Reading a nanobody interface on a cyanobacterial cAMP-binding protein

The starting design is a 121-residue nanobody whose three binding loops, the CDRs, rest on a mostly helical face of a cyanobacterial cAMP-binding protein. All structures are computed, and every effect on binding is a prediction model's judgement of the interface, not a measurement.

Target: MTQYKHEDRNHNREAQGLHPLDAIASDCPDRPTVKGETGNPSRALIKYAHSAQILTQLNSGQLFVVDSRRRCGLIVYKRFHAEFVGPGAAVGGIFDIECQQTIPVGDLVLLYPESYEERQKAFAIRRHWIRLMEQLTEQPVSLHRTQMLLTQFQHYFDRETVIRLPDEAIARLVGVLPQTVRTIRRLEQKSPVTVAVG

Starting nanobody: EVQLVESGGGLVQPGGSLRLSCAASGRTSSLFAMGWFRQAPGKGRELVASIYLTTGYTYYPDSVEGRFTISRDNAKRMVYLQMNSLRAEDTAVYYCAASKTFFREDEYDYWGQGTQVTVSS

Structure prediction before any mutation:
């Protein structure tokens, strides 16, 4: 029996929904570690290894936040491109109405945003990631854009994680053909010295 | 090439304020972010503020949250650090740094030579 009629006597009522989420969040066996580390007694933590599970949740209209304490992210396919949803960013809801496929990157953990403030911060961070990726795609040379993205992903995520990403995912992120990505990946595997490309 | 030149360091009393400036020159269009780091004697270098140049998104560690404010003027290619309510533990060499990466990292690609900030009575 939930106690909806007890009004706590503390100062702010907008964050009062934290307690009901405890019961919902406790069922997932894939949760990374006991994570009330943020001071919330029962933040729901969802660890995803499979794109099908994530897509199902997003298609139900669920809003999530990419955990900002881990090196992880989510690639979201849209009609003609993809977006990288990085740490701290909102995913789902109004941002991802047209989501066609998702590809987890790194040790992905998705959190339920529990307050208005958490949602607003996550929305701002999502717009931030969108604009960062736009800045990258403004680079004029398609081989250069592809190299820049791959280099940054390899530095941030481990090499195995990036190798497993489909060529099409990278191509959609930076606006190139998949064969451009394939060519770059082959060159990087065979050459210990990066060729200077202006 | 990107060159960074800091200014505005000096001696200030506890509780006082100081504003650091960082002028960036060269091929600055390749930069995603700039930040301020500090290094006290015998300690490691730590980030105290960062800002993404295109979006204006900022980050602060807890130790300076609410006291330090980073800002940018892209037209002048300047980044500023406003430091208020200064404490003795803020005494350090402050470095401006710039990054060609869009992930937040501990390692930045370009660094200034640093400016000393000393907080003492």
């Amino acid at each position: 029996m939930t106690q909806y009629k007890h009004e706590d006597r503390n100062h702010n009522r907008e964050a009062q929904g934290l307690h009901p989420l405890d019961a919902i969040a406790s069922d997932c066996p894939d949760r990374p570690t006991v994570k009330g580390e943020t001071g919330n007694p029962s933040r729901a933590l969802i660890k995803y290894a499979h794109s099908a599970q994530i897509l199902t949740q997003l298609n139900s209209g669920q809003l999530f936040v990419v955990d900002s304490r881990r090196r992880c992210g989510l690639i979201v396919y849209k009609r003609f491109h993809a977006e990288f949803v990085g740490p701290g960013a909102a995913v789902g809801g109004i941002f991802d109405i047209e989501c066609q496929q998702t590809i987890p990157v790194g040790d992905l953990v998705l959190l339920y945003p529990e307050s208005y403030e958490e949602r607003q911060k996550a929305f701002a961070i999502r717009r931030h990631w969108i604009r960062l990726m736009e800045q990258l795609t403004e680079q004029p040379v398609s081989l250069h854009r592809t190299q820049m993205l791959l280099t940054q992903f390899q530095h941030y995520f481990d090499r195995e994680t990036v190798i497993r990403l489909p060529d099409e995912a990278i191509a959609r992120l930076v606006g190139v053909l998949p064969q451009t990505v394939r060519t770059i990946r082959r060159l990087e595997q065979k050459s210990p010295v990066t060729v200077a490309v202006g | 090439e990107v060159q960074l030149v800091e200014s505005g360091g000096g001696l200030v009393q506890p509780g006082g304020s100081l504003r650091l400036s960082c002028a960036a020159s060269g091929r600055t269009s390749s930069l995603f972010a700039m930040g301020w780091f500090r290094q006290a004697p015998g300690k490691g270098r730590e980030l105290v503020a960062s800002i993404y140049l295109t979006t204006g998104y900022t980050y602060y560690p807890d130790s300076v949250e609410g006291r330090f404010t980073i800002s940018r003027d892209n037209a002048k290619r300047m980044v500023y650090l406003q430091m208020n309510s200064l404490r003795a533990e803020d005494t350090a060499v402050y470095y401006c740094a710039a990054s060609k990466t869009f992930f937040r990292e501990d390692e930045y690609d370009y660094w200034g030579q640093g400016t000393q900030v000393t907080v003492s009575s």

Numbering runs sequentially along each chain, not by an antibody scheme. The binder's CDR1 and CDR2 lie along the target helix spanning Ile125 to Leu136. From CDR3, Phe102 and Phe103 reach a hydrophobic patch around target Trp129 and Phe153, while Glu105 forms a salt bridge with target Arg71. Mutations are always in the binder, and each design is built from and compared with the incumbent, the best so far.

1. Q: What follows from Tyr57 to Asn with Glu105 to Met?
A: The design ranks far lower. Tyr57 in CDR2 lies against target Ile125 and His128, a surface that small, polar Asn would cover poorly, and Met cannot keep the salt bridge to target Arg71. No reliable pose emerges, and either loss could be responsible.

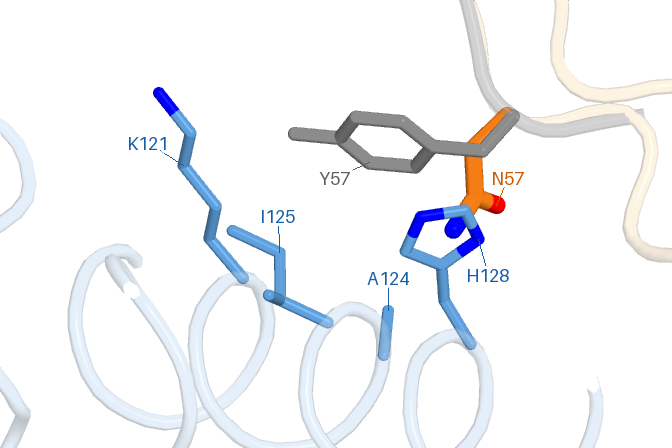
Tyr57 to Asn, overlaid on the earlier pose near target Ile125 and His128, with the old side chain gray, the new one orange and target residues blue. In every panel, a dashed line is a polar contact in that particular model; some don't hold up in repeat predictions, and the text doesn't count them.

2. Q: How do Leu31 to Ser, Tyr57 to Thr and Lys100 to Tyr fare?
A: The modelled interface deteriorates sharply, and the binder cannot be placed with confidence. Leu31 and Lys100 hydrogen-bond to target Gln135 and Gln152 through backbone atoms, which any replacement retains. That makes the missing ring at 57 a plausible, unproven cause.

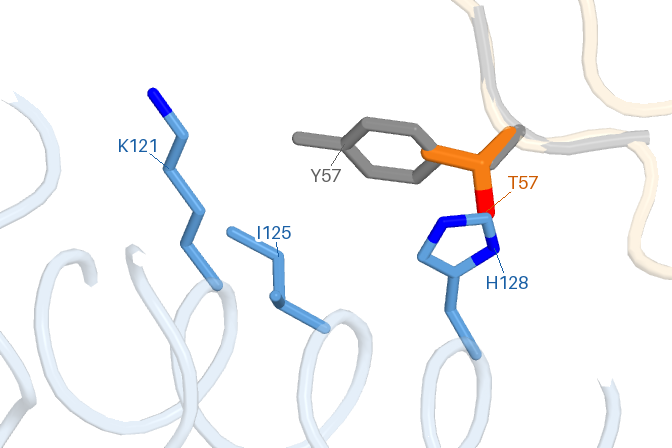
Tyr57 to Thr, overlaid on the earlier pose beside target Ile125 and His128.

3. Q: What about Ser50 to Asn, Tyr57 to Phe and Lys100 to Gln?
A: This design ranks higher and becomes the incumbent, carrying all three forward. Phe57 keeps the packing against target Ile125 and His128, perhaps more comfortably without a hydroxyl. Position 50 has no stable contact either way, Gln100 only grazes target Gln152, and the shifted pose loses the Glu105 salt bridge. The contacts do not explain the gain.

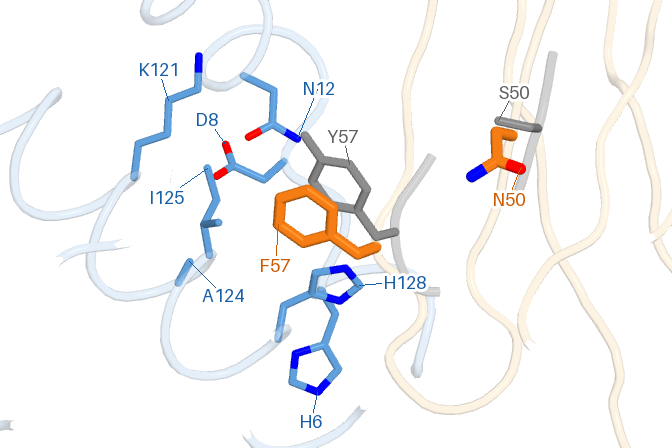
Tyr57 to Phe and Ser50 to Asn, with target Ala124, Ile125 and His128.

4. Q: What happens with Phe32 to Tyr and Phe57 to Tyr?
A: The design ranks lower. In CDR1, Tyr32 still meets target Leu132 and Gln135 but loses Leu136. Tyr57 keeps its partners, and binder Glu107 gains contact with target His155 as the pose moves. Either added hydroxyl may be unwelcome beside nonpolar surface.

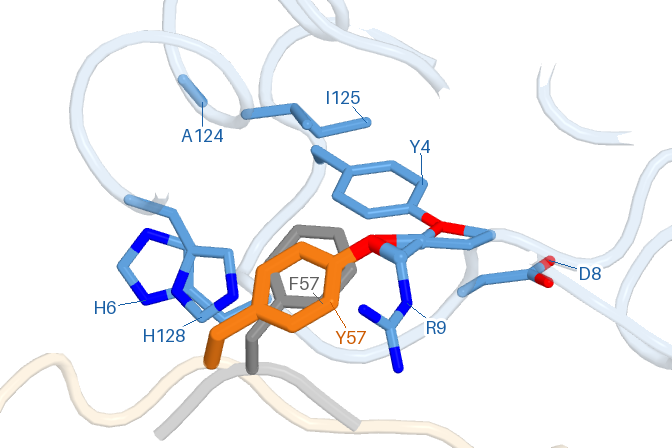
Phe57 to Tyr near target Ala124, Ile125 and His128.

5. Q: And Phe57 to Tyr with Gln100 to Ser?
A: The modelled interface deteriorates greatly. The pose shifts, yet Tyr57 still rests on target Ile125 and His128, and Ser100, like Gln, only brushes target Gln152. These contacts leave the drop unexplained.

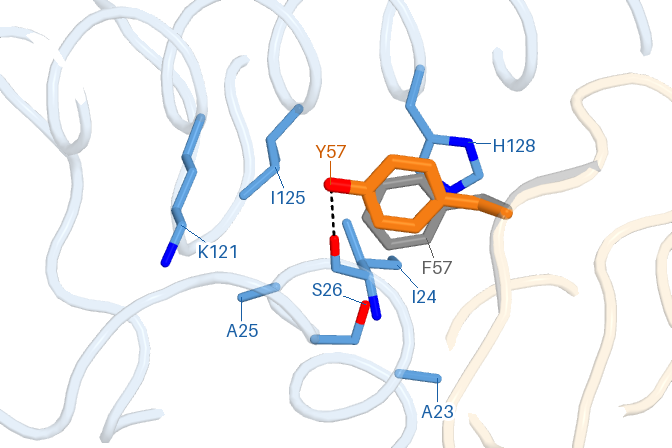
Phe57 to Tyr near target Ile125 and His128, with the earlier binder overlaid on the new pose.

6. Q: Where do Ser29 to Asn and Phe57 to His lead?
A: To a much lower rank, with no dependable pose. Ser29 in CDR1 hardly reaches target Gln135, so suspicion falls on 57, where His offers a smaller, more polar ring to target Ile125.

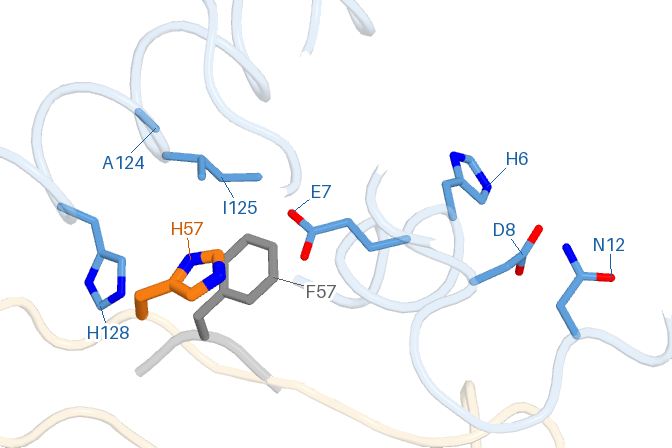
Phe57 to His among target Ala124, Ile125 and His128.

7. Q: What comes of Phe102 to Lys with Arg104 to Lys?
A: The design ranks far lower and has no trustworthy pose. Phe102 nestles among target Trp129, Leu132, Met133, Leu136 and Phe153, where burying a charge is probably costly. Arg104 has no lasting target contact, though its mutation may also matter.

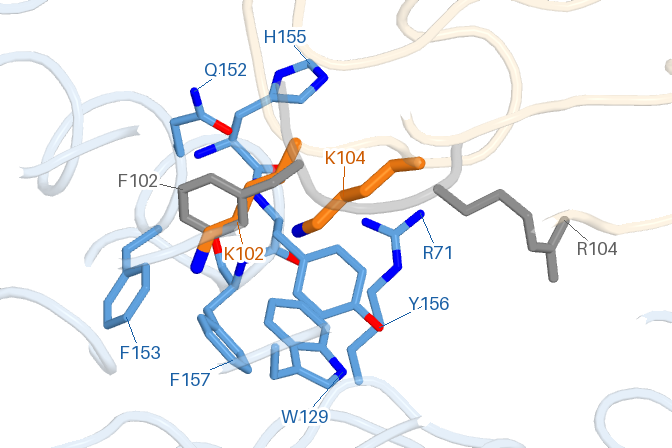
Phe102 to Lys and Arg104 to Lys, overlaid on the earlier pose near target Trp129, Phe153 and Tyr156.

8. Q: How do Thr54 to Ser and Phe102 to Met fare?
A: The modelled interface improves, and both mutations enter the new incumbent. Ser54 preserves the hydrogen bond to target Gln135. Met102 loses target Phe153 in a shifted pose but keeps the other hydrophobic partners and the backbone bond to target Gln152. Flexible, nonpolar Met may fit the pocket well, but the credit cannot be divided.

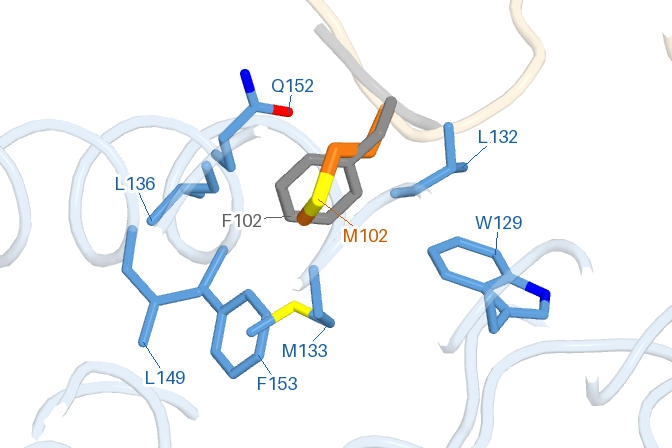
Phe102 to Met amid target Trp129, Leu132, Met133 and Leu136.

9. Q: What about Tyr52 to Gly with Arg104 to Lys?
A: The rank falls a long way, and the placement is uncertain. Gly removes the CDR2 ring that covers target His128 and Leu132, probably leaving a gap. Lys104 is present again, so it cannot be cleared.

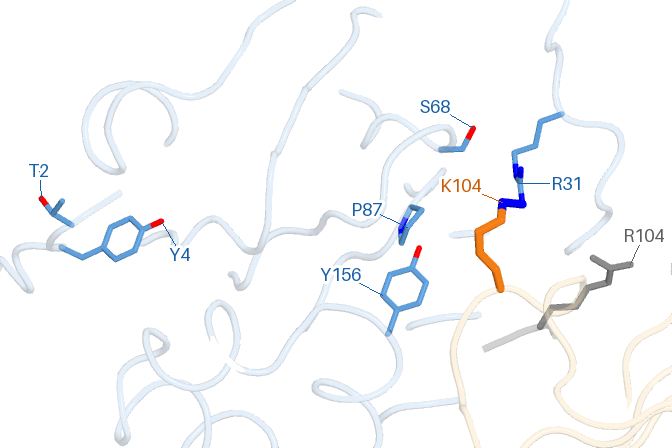
Arg104 to Lys, shown with target Tyr4 and Tyr156.

10. Q: What follows from Phe32 to Ser, Phe57 to Tyr and Met102 to Gln?
A: The modelled interface deteriorates severely, leaving no reliable pose. All three nonpolar contact residues become more polar. Ser is too short to replace the ring against target Leu132, and Gln, though about Met's size, brings an amide to the hydrophobic pocket. Any of them could contribute.

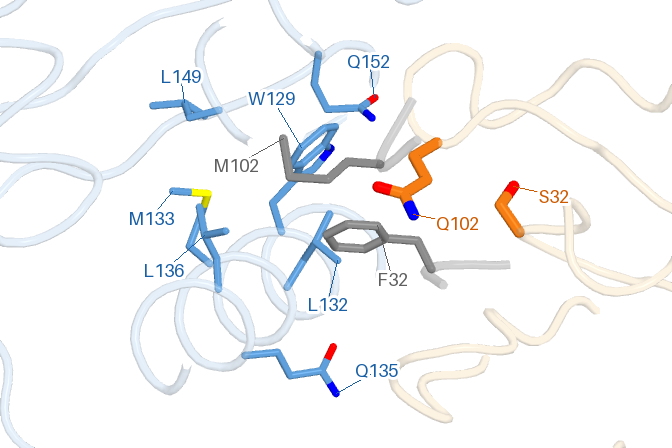
Met102 to Gln and Phe32 to Ser near target Trp129, Leu132 and Leu136.

11. Q: And Tyr52 to Ile with Arg104 to Tyr?
A: This design ranks far lower, without a credible pose. Ile is hydrophobic but branched, so it may not reproduce a flat ring's fit over target His128 and Leu132. The accompanying change at 104 again clouds that reading.

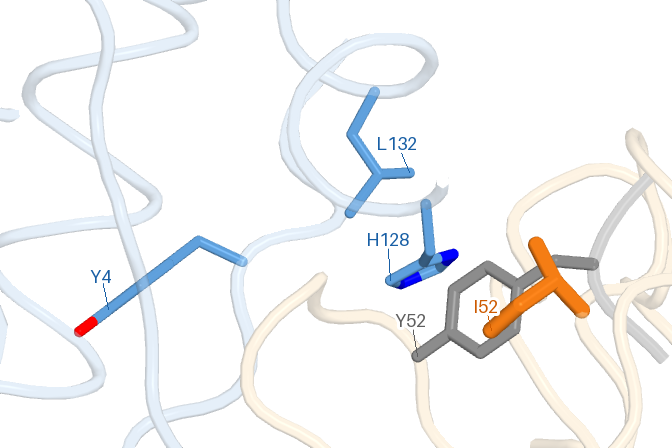
Tyr52 to Ile beside target His128 and Leu132.

12. Q: What happens with Tyr52 to Gln, Ser54 to Gly and Phe57 to Asn?
A: The modelled interface deteriorates heavily. Gln52 and the Gly54 backbone hydrogen-bond to target Gln135, and Asn57 to target His128, but both rings' packing on His128 is gone, as is contact from 57 to target Ala124 and Ile125. The shifted pose also breaks the bonds from binder Thr55 to His128 and Glu105 to target His155, and parts Met102 from target Leu136. New polar bonds apparently cannot repay these losses.

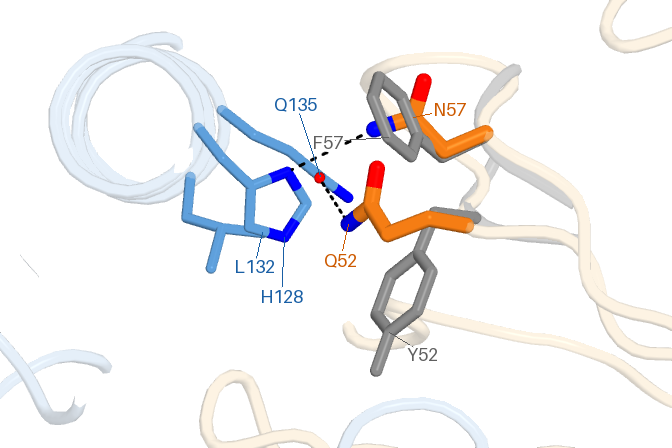
Phe57 to Asn and Tyr52 to Gln near target His128, Leu132 and Gln135, with the earlier binder overlaid on the new pose.

13. Q: Where do Thr58 to Ile, Tyr59 to Leu and Phe103 to Tyr lead?
A: The design ranks much lower, and its pose is unresolved. Positions 58 and 59 have no steady target contact in this incumbent, whereas Phe103 sits among target Phe84, Trp129, Phe153, Tyr156 and Phe157. That aromatic cluster may have no room or partner for a hydroxyl.

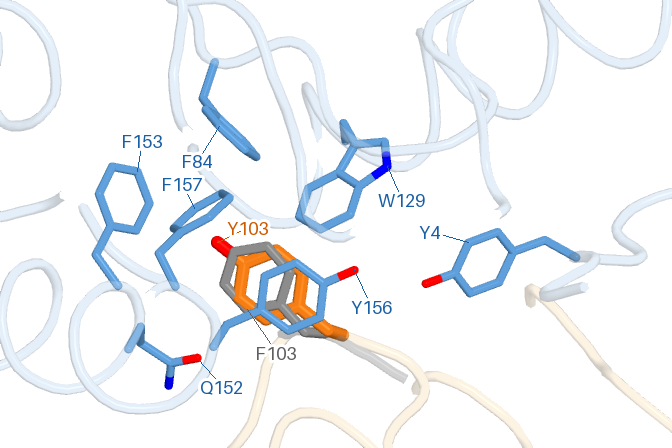
Phe103 to Tyr, overlaid on the earlier pose among target Phe84, Trp129 and Phe157.

14. Q: What comes of Ser29 to Arg, Tyr59 to Met and Phe103 to Trp?
A: It ranks lower. Trp103 keeps the aromatic partners and adds a hydrogen bond to the backbone of target Gln152, while Arg29 and Met59 make no stable contact. Binder Met102 regains target Phe153, but Glu105 loses its bond to target His155. The larger ring may force the shift in pose, though the cause is unclear.

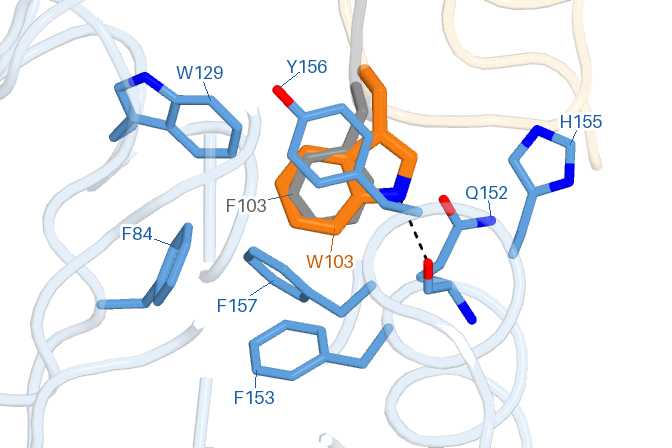
Phe103 to Trp near target Trp129, Gln152 and Tyr156, with the earlier binder overlaid on the new pose.

15. Q: How do Ala33 to Lys and Thr101 to Gly fare?
A: The modelled interface improves, and the incumbent takes both. Neither Ala nor Lys at 33 holds a target contact, and Gly101, like Thr, just skims target Gln152. As the pose adjusts, Met102 trades target Leu132 for Phe153 and Glu105 releases target His155. The benefit is presumably indirect, perhaps from Gly letting CDR3 settle differently.

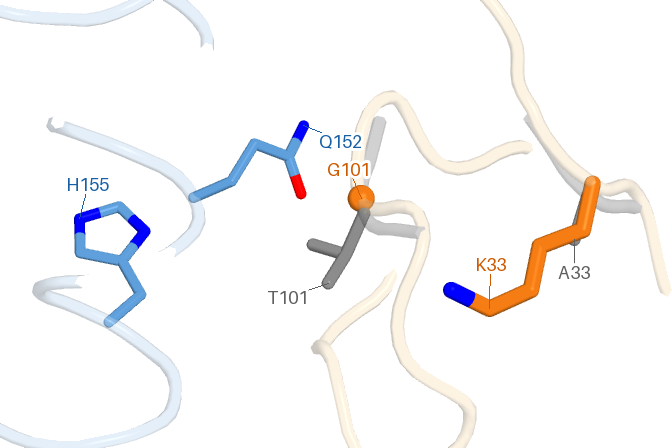
Thr101 to Gly and Ala33 to Lys, with target Gln152 and His155.

16. Q: What about Leu31 to Phe, Thr55 to Asp and Tyr59 to Lys?
A: The design ranks far lower and adopts a different pose. Phe31 keeps the backbone bond to target Gln135. Asp55 still hydrogen-bonds to target His128 but loses Thr's packing against it and Arg131. In this incumbent Tyr59 packs and hydrogen-bonds with target His6, and Lys does neither. Both losses may count.

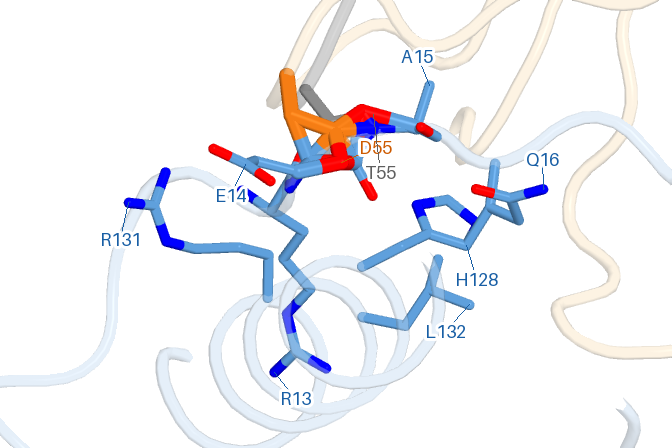
Thr55 to Asp beside target His128 and Arg131.

17. Q: What follows from Thr58 to Leu with Met102 to Val?
A: The modelled interface deteriorates steeply. Val102 touches target Trp129 and Leu132 and keeps the backbone bond to Gln152, but no longer reaches Met133, Leu136 or Phe153, suggesting it is too short. The shifted pose also loses the backbone pairing of binder position 58 with target Tyr4.

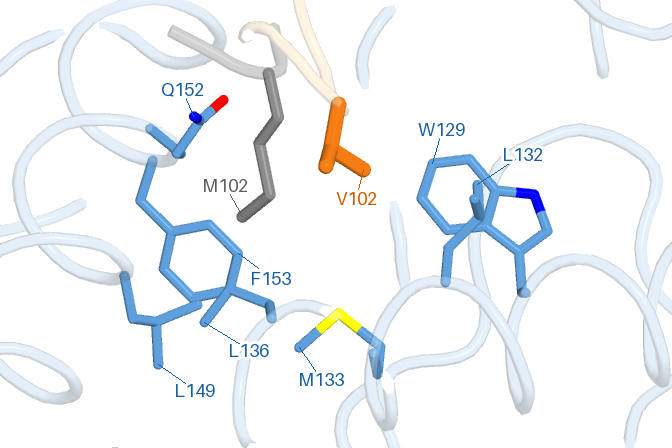
Met102 to Val near target Trp129, Met133, Leu136 and Phe153.

Design 15 is the best overall and ranks far above the start, with a confidently predicted interface. It carries Ala33 to Lys, Ser50 to Asn, Thr54 to Ser, Tyr57 to Phe, Lys100 to Gln, Thr101 to Gly and Phe102 to Met.

Final nanobody: EVQLVESGGGLVQPGGSLRLSCAASGRTSSLFKMGWFRQAPGKGRELVANIYLSTGFTYYPDSVEGRFTISRDNAKRMVYLQMNSLRAEDTAVYYCAASQGMFREDEYDYWGQGTQVTVSS

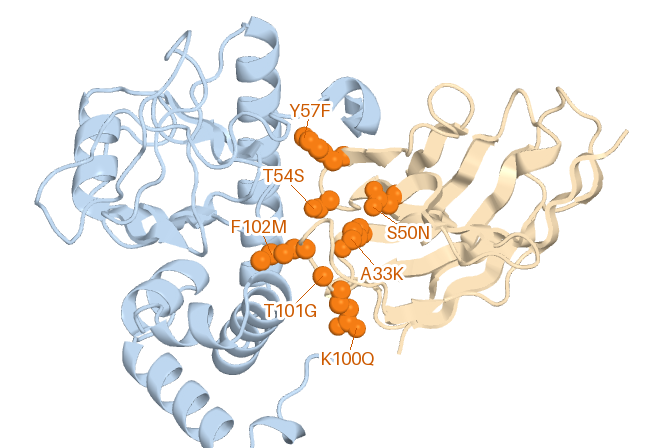
The final complex, with the target pale blue, the binder pale orange and side chains that differ from the start as orange spheres.

No mutation is tested alone, so the preferences that emerge are inferences. In CDR3, the predictions favor a long, nonpolar side chain at 102, Met or Phe, for the pocket around target Trp129, Met133 and Leu136, and Phe at 103 for the neighboring aromatic cluster. Along the target helix they favor Phe32 and Tyr52 over target Leu132, and Phe57 against target Ile125 and His128. At the edges, small hydroxyl-bearing residues at 54 and 55 hydrogen-bond to target Gln135 and His128, while binder residues 58 to 60 meet the target's N-terminal segment. The original salt bridge appears dispensable.

The predictions argue against charged, polar or short residues at 102, loss of the rings at 52 and 57, and extra hydroxyls on Phe32, Phe57 or Phe103. Above all, they favor keeping close hydrophobic packing over exchanging it for new hydrogen bonds.